User: A lone cysteine sits on a strand of this site, beside a helix and its loops. The target is a halobacterial output domain-containing protein from Halorussus, or possibly one domain of it.

Target sequence: MNEDNTVQILATDPEDGTYRVTYSYPSDPPSIAVPLAIVEMTDSDVMDLRPLYEATEVDPDALDDLFRPTASGAVRECNVTFRYHGYEVTVKSYGRIVIRETVFQ

Starting minibinder: SDEIAEAVRIIARLLKGENVEIEFFASLEDFRAFIPGYEPDPDDPNSITVPVRLEDGRLIPLRLRADGTGRVVAEPLPQ

Structure prediction before any mutation:
């Protein structure tokens, strides 16, 4: 078991298809944490996932820059929402990610 | 340079893509305190628009709009 895994699923809501995830913030960037969260949720092979820059229109460097603490140590309070591998992914401040299955409703 | 201006530049990089949504838990007044040239848009007093120069030299207009719920939504202006 790899104890260096920085992604952790804290809660799931199977009726809602919602997964609440944390990662080792700020040492690990959200651009890495999002694919790893999907791997953990689906028990899939990370080699089968396309990276963010291929599978989404999200600039992974800009995503990481937004959530990195500033030079003064401040954390921006924001949400970034996009689709990735059929999920709606919201990256939140302080190392939180919310992932929801996107179905037609 | 100030931290809000840096945030605005980062947001402009993120909004080059379609289907990316960005929300801030702040009022537009909070942004106005930190953004030079923070006059309201002529056609929408709940918005400000800032030109952001990207590293490749492109100038992207970025609109920051108060959504009425205590948040500011960042969006590019239509092409």
């Amino acid at each position: 078991m790899n104890e260096d895994n920085t992604v952790q699923i804290l809660a799931t809501d199977p009726e809602d298809g919602t997964y609440r995830v944390t990662y080792s913030y700020p040492s690990d960037p959200p651009s890495i944490a999002v694919p790893l969260a999907i791997v953990e949720m689906t028990d899939s092979d990370v080699m089968d996932l396309r990276p963010l820059y291929e599978a989404t229109e999200v600039d992974p460097d800009a995503l990481d820059d937004l959530f990195r603490p500033t030079a003064s140590g401040a954390v921006r309070e924001c949400n970034v929402t996009f689709r990735y591998h059929g999920y709606e992914v919201t990256v939140k401040s302080y190392g939180r990610i919310v992932i929801r299955e996107t179905v037609f409703q | 340079s100030d931290e809000i201006a840096e945030a605005v530049r980062i947001i402009a990089r993120l909004l080059k893509g379609e289907n990316v949504e960005i929300e801030f838990f702040a009022s537009l007044e909070d942004f106005r305190a930190f953004i030079p040239g923070y006059e309201p848009d002529p056609d929408d007093p709940n918005s400000i628009t800032v030109p952001v120069r990207l590293e490749d030299g492109r100038l992207i207009p970025l609109r920051l709009r108060a959504d009425g719920t205590g948040r500011v939504v960042a969006e590019p202006l239509p092409q």

How should I read the results?

Reply: As predictions: every structure and outcome is computed, and none has been checked by experiment.

User: Would V20L hurt how the binder sticks?

Reply: Yes, it is predicted to hurt. The binder's loop residue V20 rests against target V58, and leucine also reaches target F82. The extra contact brings no benefit, perhaps because the shorter valine fits better.

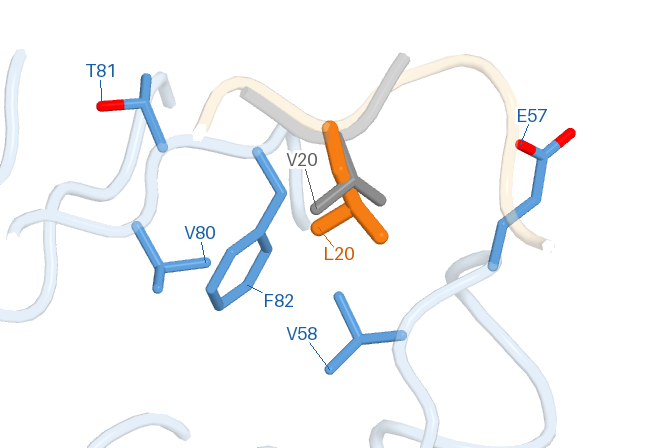
V20L near target V58 and F82, with the old side chain gray, the new one orange and target residues blue. Each close-up shows one of several predicted models, with close polar atoms joined by dashes; the text counts only contacts that most of the models share.

User: What does L15F do to affinity?

Reply: It raises predicted affinity greatly, making this mutant the best design so far. Loop residue L15 has no steady target contact, and phenylalanine only grazes target E57, so its own contacts don't explain the gain.

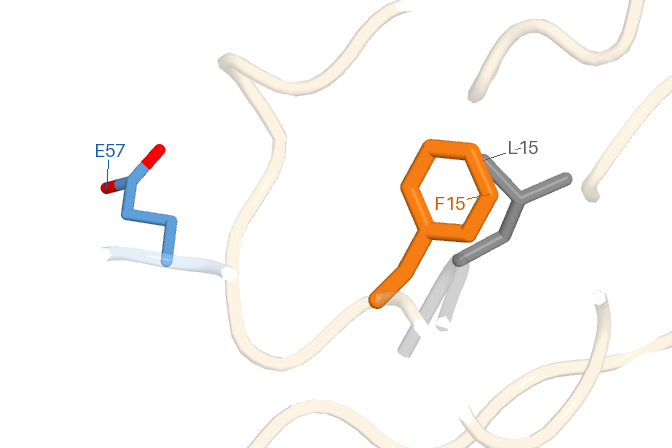
L15F beside target E57.

User: Is A7V with E23I stronger, weaker or unchanged?

Reply: Much weaker, by prediction, with no reliable bound pose. The binder's helical A7 lies just within reach of target L66 and R76, while its E23 pairs backbones with target N79. Valine may crowd the helix, but either edit could be responsible.

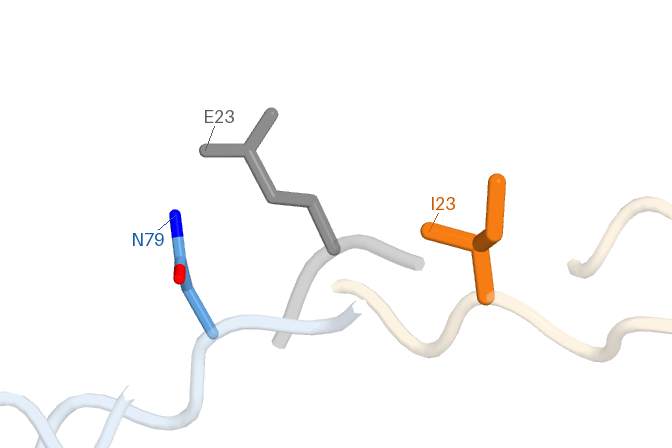
E23I near target N79, with the mutant laid onto the earlier design's pose.

User: Does the R13K, L14H mutant hold on more tightly?

Reply: No, its predicted grip loosens sharply, and no convincing pose emerges. On the binder's helix, R13 forms a salt bridge with target D65, and L14 nestles among target V58, A62, L63 and V80. Lysine keeps the charge, so a polar histidine in that greasy patch is the likelier culprit.

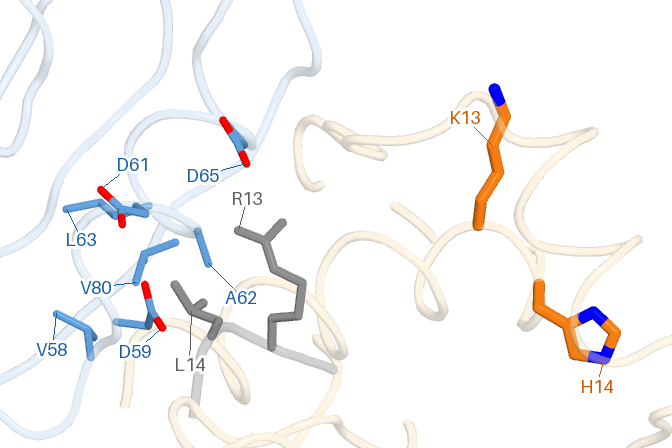
R13K and L14H near target V58, A62, L63, D65 and V80, laid onto the earlier design's pose.

User: Is E21R with I22V an improvement?

Reply: Yes, a predicted improvement, and both edits carry forward. On the binder's first strand, position 21 still pairs backbones with target T81, and position 22 still touches target V80. Arginine may suit this acidic target, but the contacts don't show which edit helps.

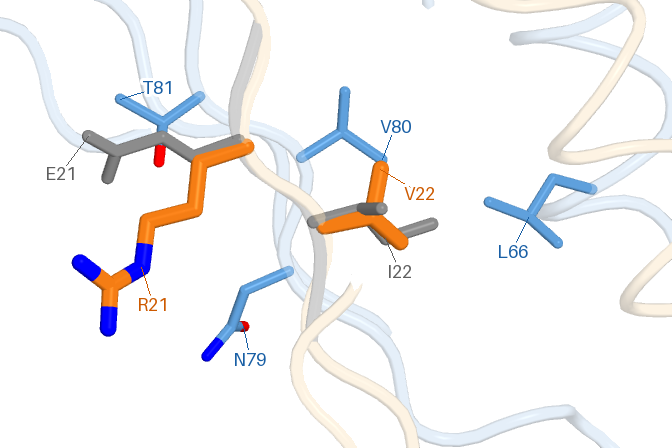
E21R and I22V beside target V80 and T81.

User: Is V22I with F25N a downgrade?

Reply: Yes, a predicted downgrade. The restored isoleucine touches target V80 as valine does. Just past the binder's strand, asparagine keeps F25's backbone pairing with target E77 and adds a hydrogen bond to it. Losing the ring may outweigh that, though V22I could also contribute.

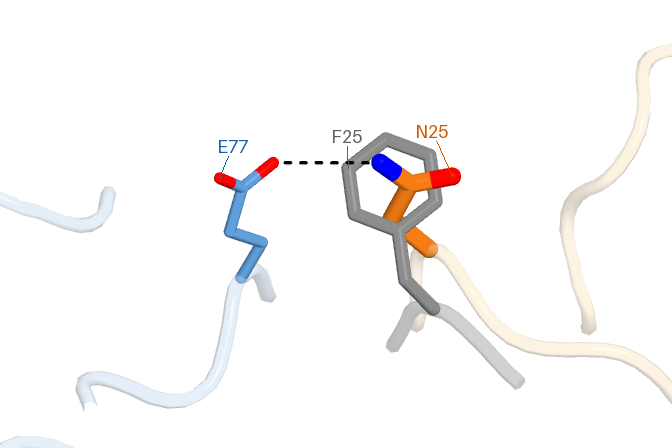
F25N beside target E77.

User: Would E3Q with K16Y hurt binding?

Reply: Yes, badly, in the prediction. The binder's helical position 3 makes only glancing contacts either way. In its loop, tyrosine still lies along target E57, V58 and D59 but loses K16's hydrogen bond to the backbone of target Y53. Binder E18 also loses its bond to target E57. Removing a positive charge from this acidic stretch may contribute.

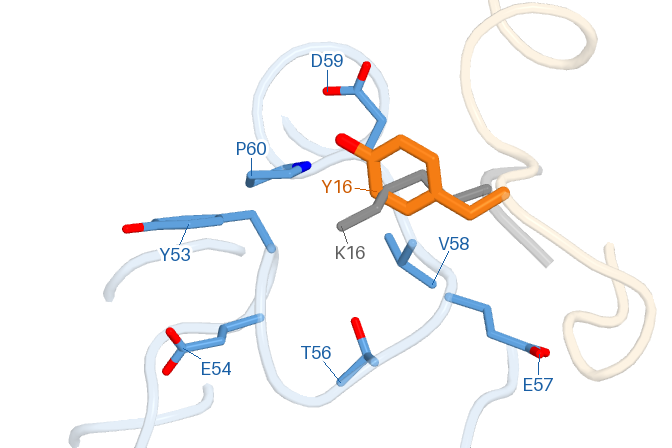
K16Y near target Y53, E57, V58 and D59.

User: What do F25H and E55L do to affinity?

Reply: They reduce predicted affinity. Histidine keeps F25's backbone pairing and packing with target E77, and binder position 55 has no steady target contact either way. The contacts leave the drop unexplained.

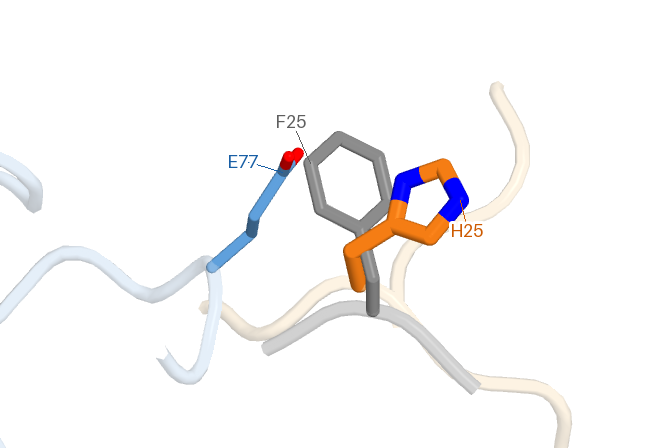
F25H beside target E77.

User: Stronger, weaker or unchanged for D2S, K16R and A74I together?

Reply: Stronger, by prediction, and this becomes the best design so far. Binder positions 2 and 74 make no steady target contact. Arginine keeps lysine's bonds to target Y53 and E57 and now also leans on Y53. Elsewhere, binder E3 gains a hydrogen bond to target T70 and binder F24 meets target R76, while binder G17 and V22 lose contacts. Arginine's broad, charged tip plausibly helps, but its effect isn't isolated.

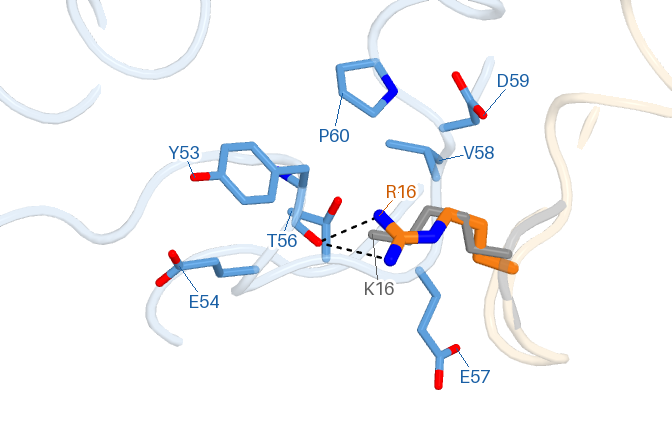
K16R near target Y53, E57, V58 and D59.

User: Does the E18P, D30A, T69D mutant grip more tightly?

Reply: Seemingly not; its predicted grip stays similar, so the edits aren't kept. The binder's loop position 18 only brushes target E57 before and after, and its positions 30 and 69 have no steady contact.

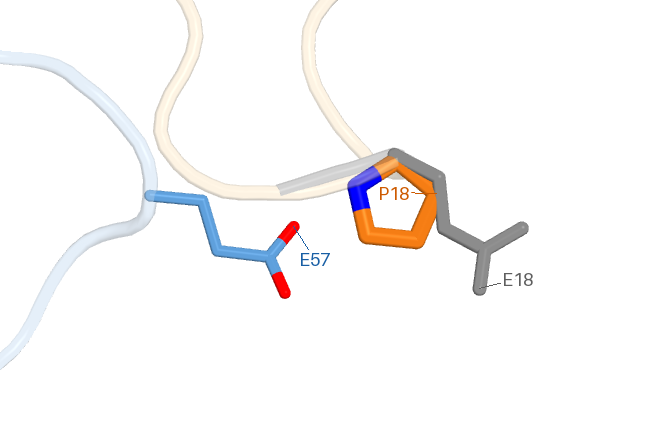
E18P beside target E57.

User: Do I10K, E18N and F24Q improve on the best design so far?

Reply: No, they are a predicted step backward. The binder's helical I10 covers target A62, D65 and L66, and lysine loses A62. On its strand, glutamine gives up F24's packing against target R76 and C78. Binder N18 gains a backbone bond to target E57, but binder E3 loses its bonds to target T70 and S72. Reduced hydrophobic packing is a plausible cause.

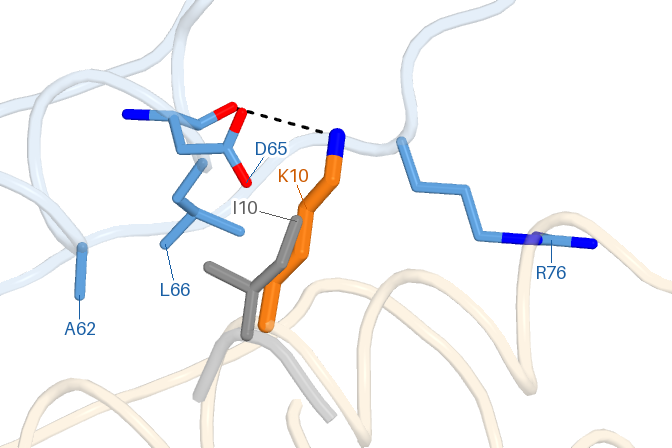
I10K near target A62, D65, L66 and R76.

User: Should F25V alone count as a downgrade?

Reply: Yes, the prediction is worse. Valine keeps the backbone pairing and packing with target E77 but cannot reach target C78 and N79 as F25 now does. With the asparagine and histidine mutants, this suggests the position favors a large, nonpolar ring.

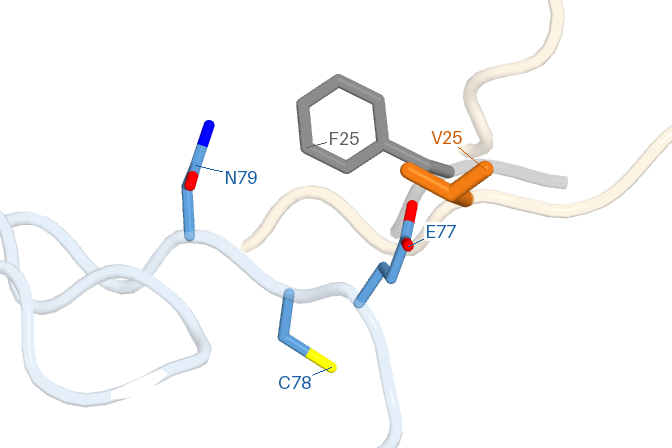
F25V along target E77, C78 and N79.

User: Would R16P with E23N hurt?

Reply: Yes, the predicted loss is large. Proline barely reaches target E57, giving up R16's contacts with target Y53, V58 and D59, and it has no backbone NH to donate. Binder L14 also loses target V58 and D59. Asparagine keeps the backbone pairing with target N79 but drops E23's side-chain bond to it. Both edits may cost something.

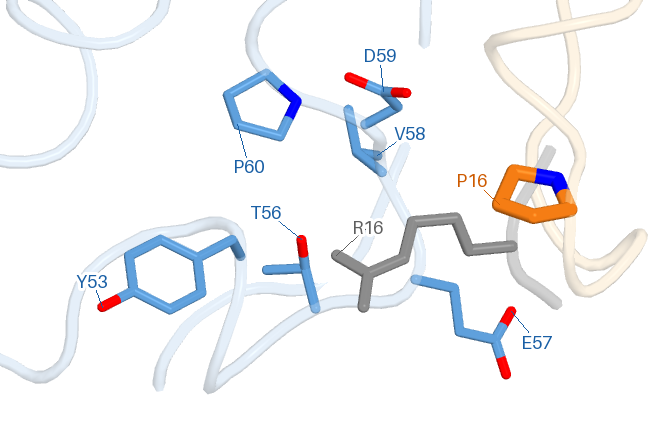
R16P near target Y53, E57, V58 and D59.

User: What do I10D and F25V do to affinity?

Reply: They cut predicted affinity sharply. Aspartate forms a salt bridge with target R76 but leaves target A62 and D65, while valine again misses target C78 and N79. Binder E3 and F24 lose contacts too. F25V alone costs less, so a charge in I10's hydrophobic spot probably adds to the damage.

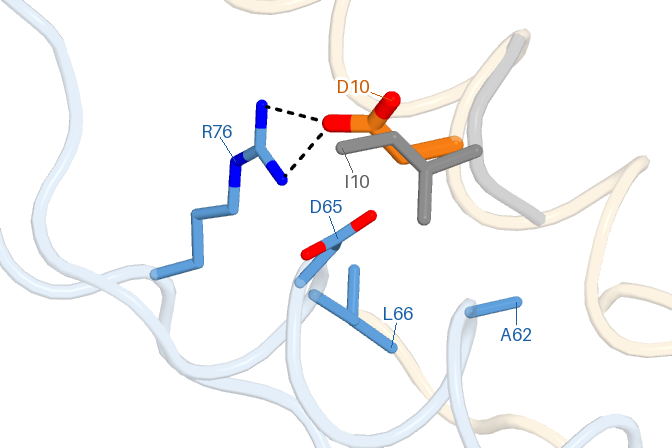
I10D near target A62, D65, L66 and R76.

User: Where does the I10A, I11E, E23L mutant fall: stronger, weaker or unchanged?

Reply: Far weaker, as modelled, with no dependable pose. Binder I10 and I11 both rest on target L66, so shrinking one and charging the other may undo the helix's hold. Leucine also cannot make E23's side-chain bond to target N79.

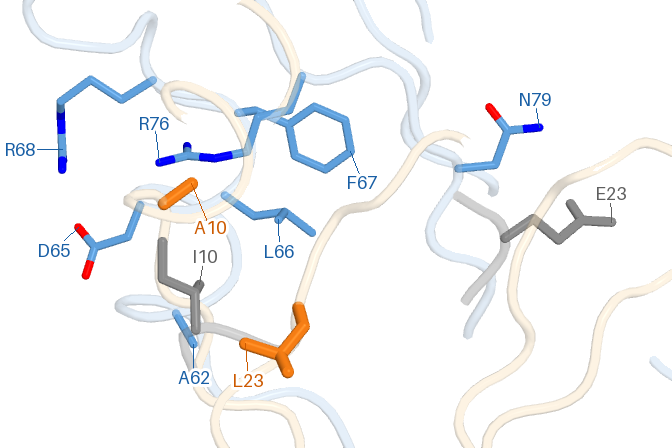
I10A and E23L near target A62, L66 and N79, laid onto the earlier design's pose.

User: Does the R13Q mutant hold on more tightly?

Reply: Seemingly not; the predicted grip is similar, and R13 stays. Glutamine loses the salt bridge to target D65 and only skims target D59 and A62. That bridge appears dispensable, which points further toward L14H in the earlier pair.

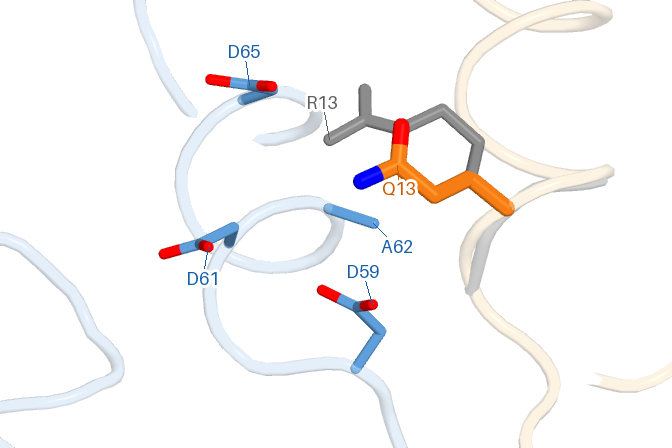
R13Q near target D59, A62 and D65.

User: Is E23Y an improvement?

Reply: No, it is predicted to be a step backward. Tyrosine preserves the backbone pairing with target N79 but loses glutamate's side-chain hydrogen bond, which probably matters. Binder V22 regains target V80 without making up the difference.

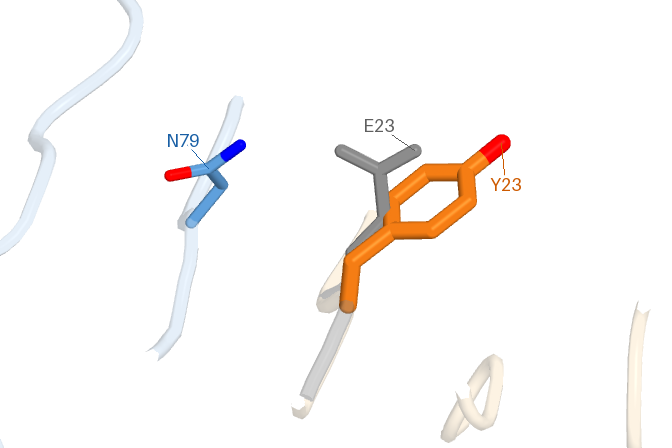
E23Y beside target N79.

User: Which design comes out best, and what does this target want?

Reply: The best carries D2S, L15F, K16R, E21R, I22V and A74I. It is predicted to bind far better than the start, with a confidently modelled interface.

Final sequence: SSEIAEAVRIIARLFRGENVRVEFFASLEDFRAFIPGYEPDPDDPNSITVPVRLEDGRLIPLRLRADGTGRVVIEPLPQ

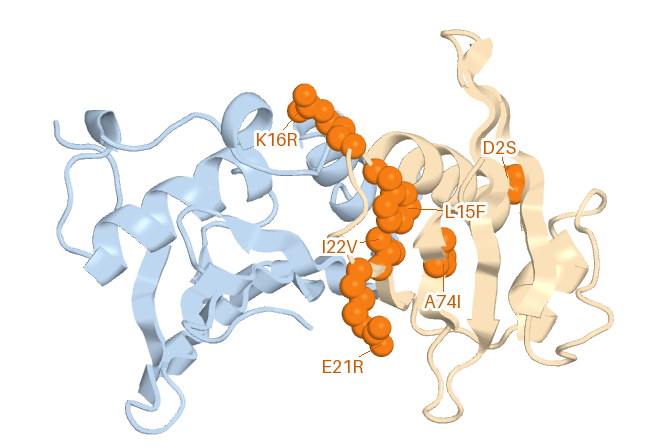
The final complex, with the target pale blue, the binder pale orange and side chains that differ from the start as orange spheres.

The predictions favor a hydrophobic helix face, with binder I10, I11 and L14 covering target A62, L63 and L66. In the following loop they favor F15, for unclear reasons, a long positive side chain at 16 along target Y53 and E57 to D59, and a compact valine at 20.

They also favor pairing the backbones of binder positions 21, 23 and 25 with target T81, N79 and E77. Glutamate suits 23, and phenylalanines suit 24 and 25, beside the target's cysteine, C78. Binder positions 13 and 18 appear more forgiving.

The changes to avoid are polar or charged residues on the helix's hydrophobic face, proline or tyrosine at 16, and loss of E23 or F25, though several of these warnings rest on combined edits.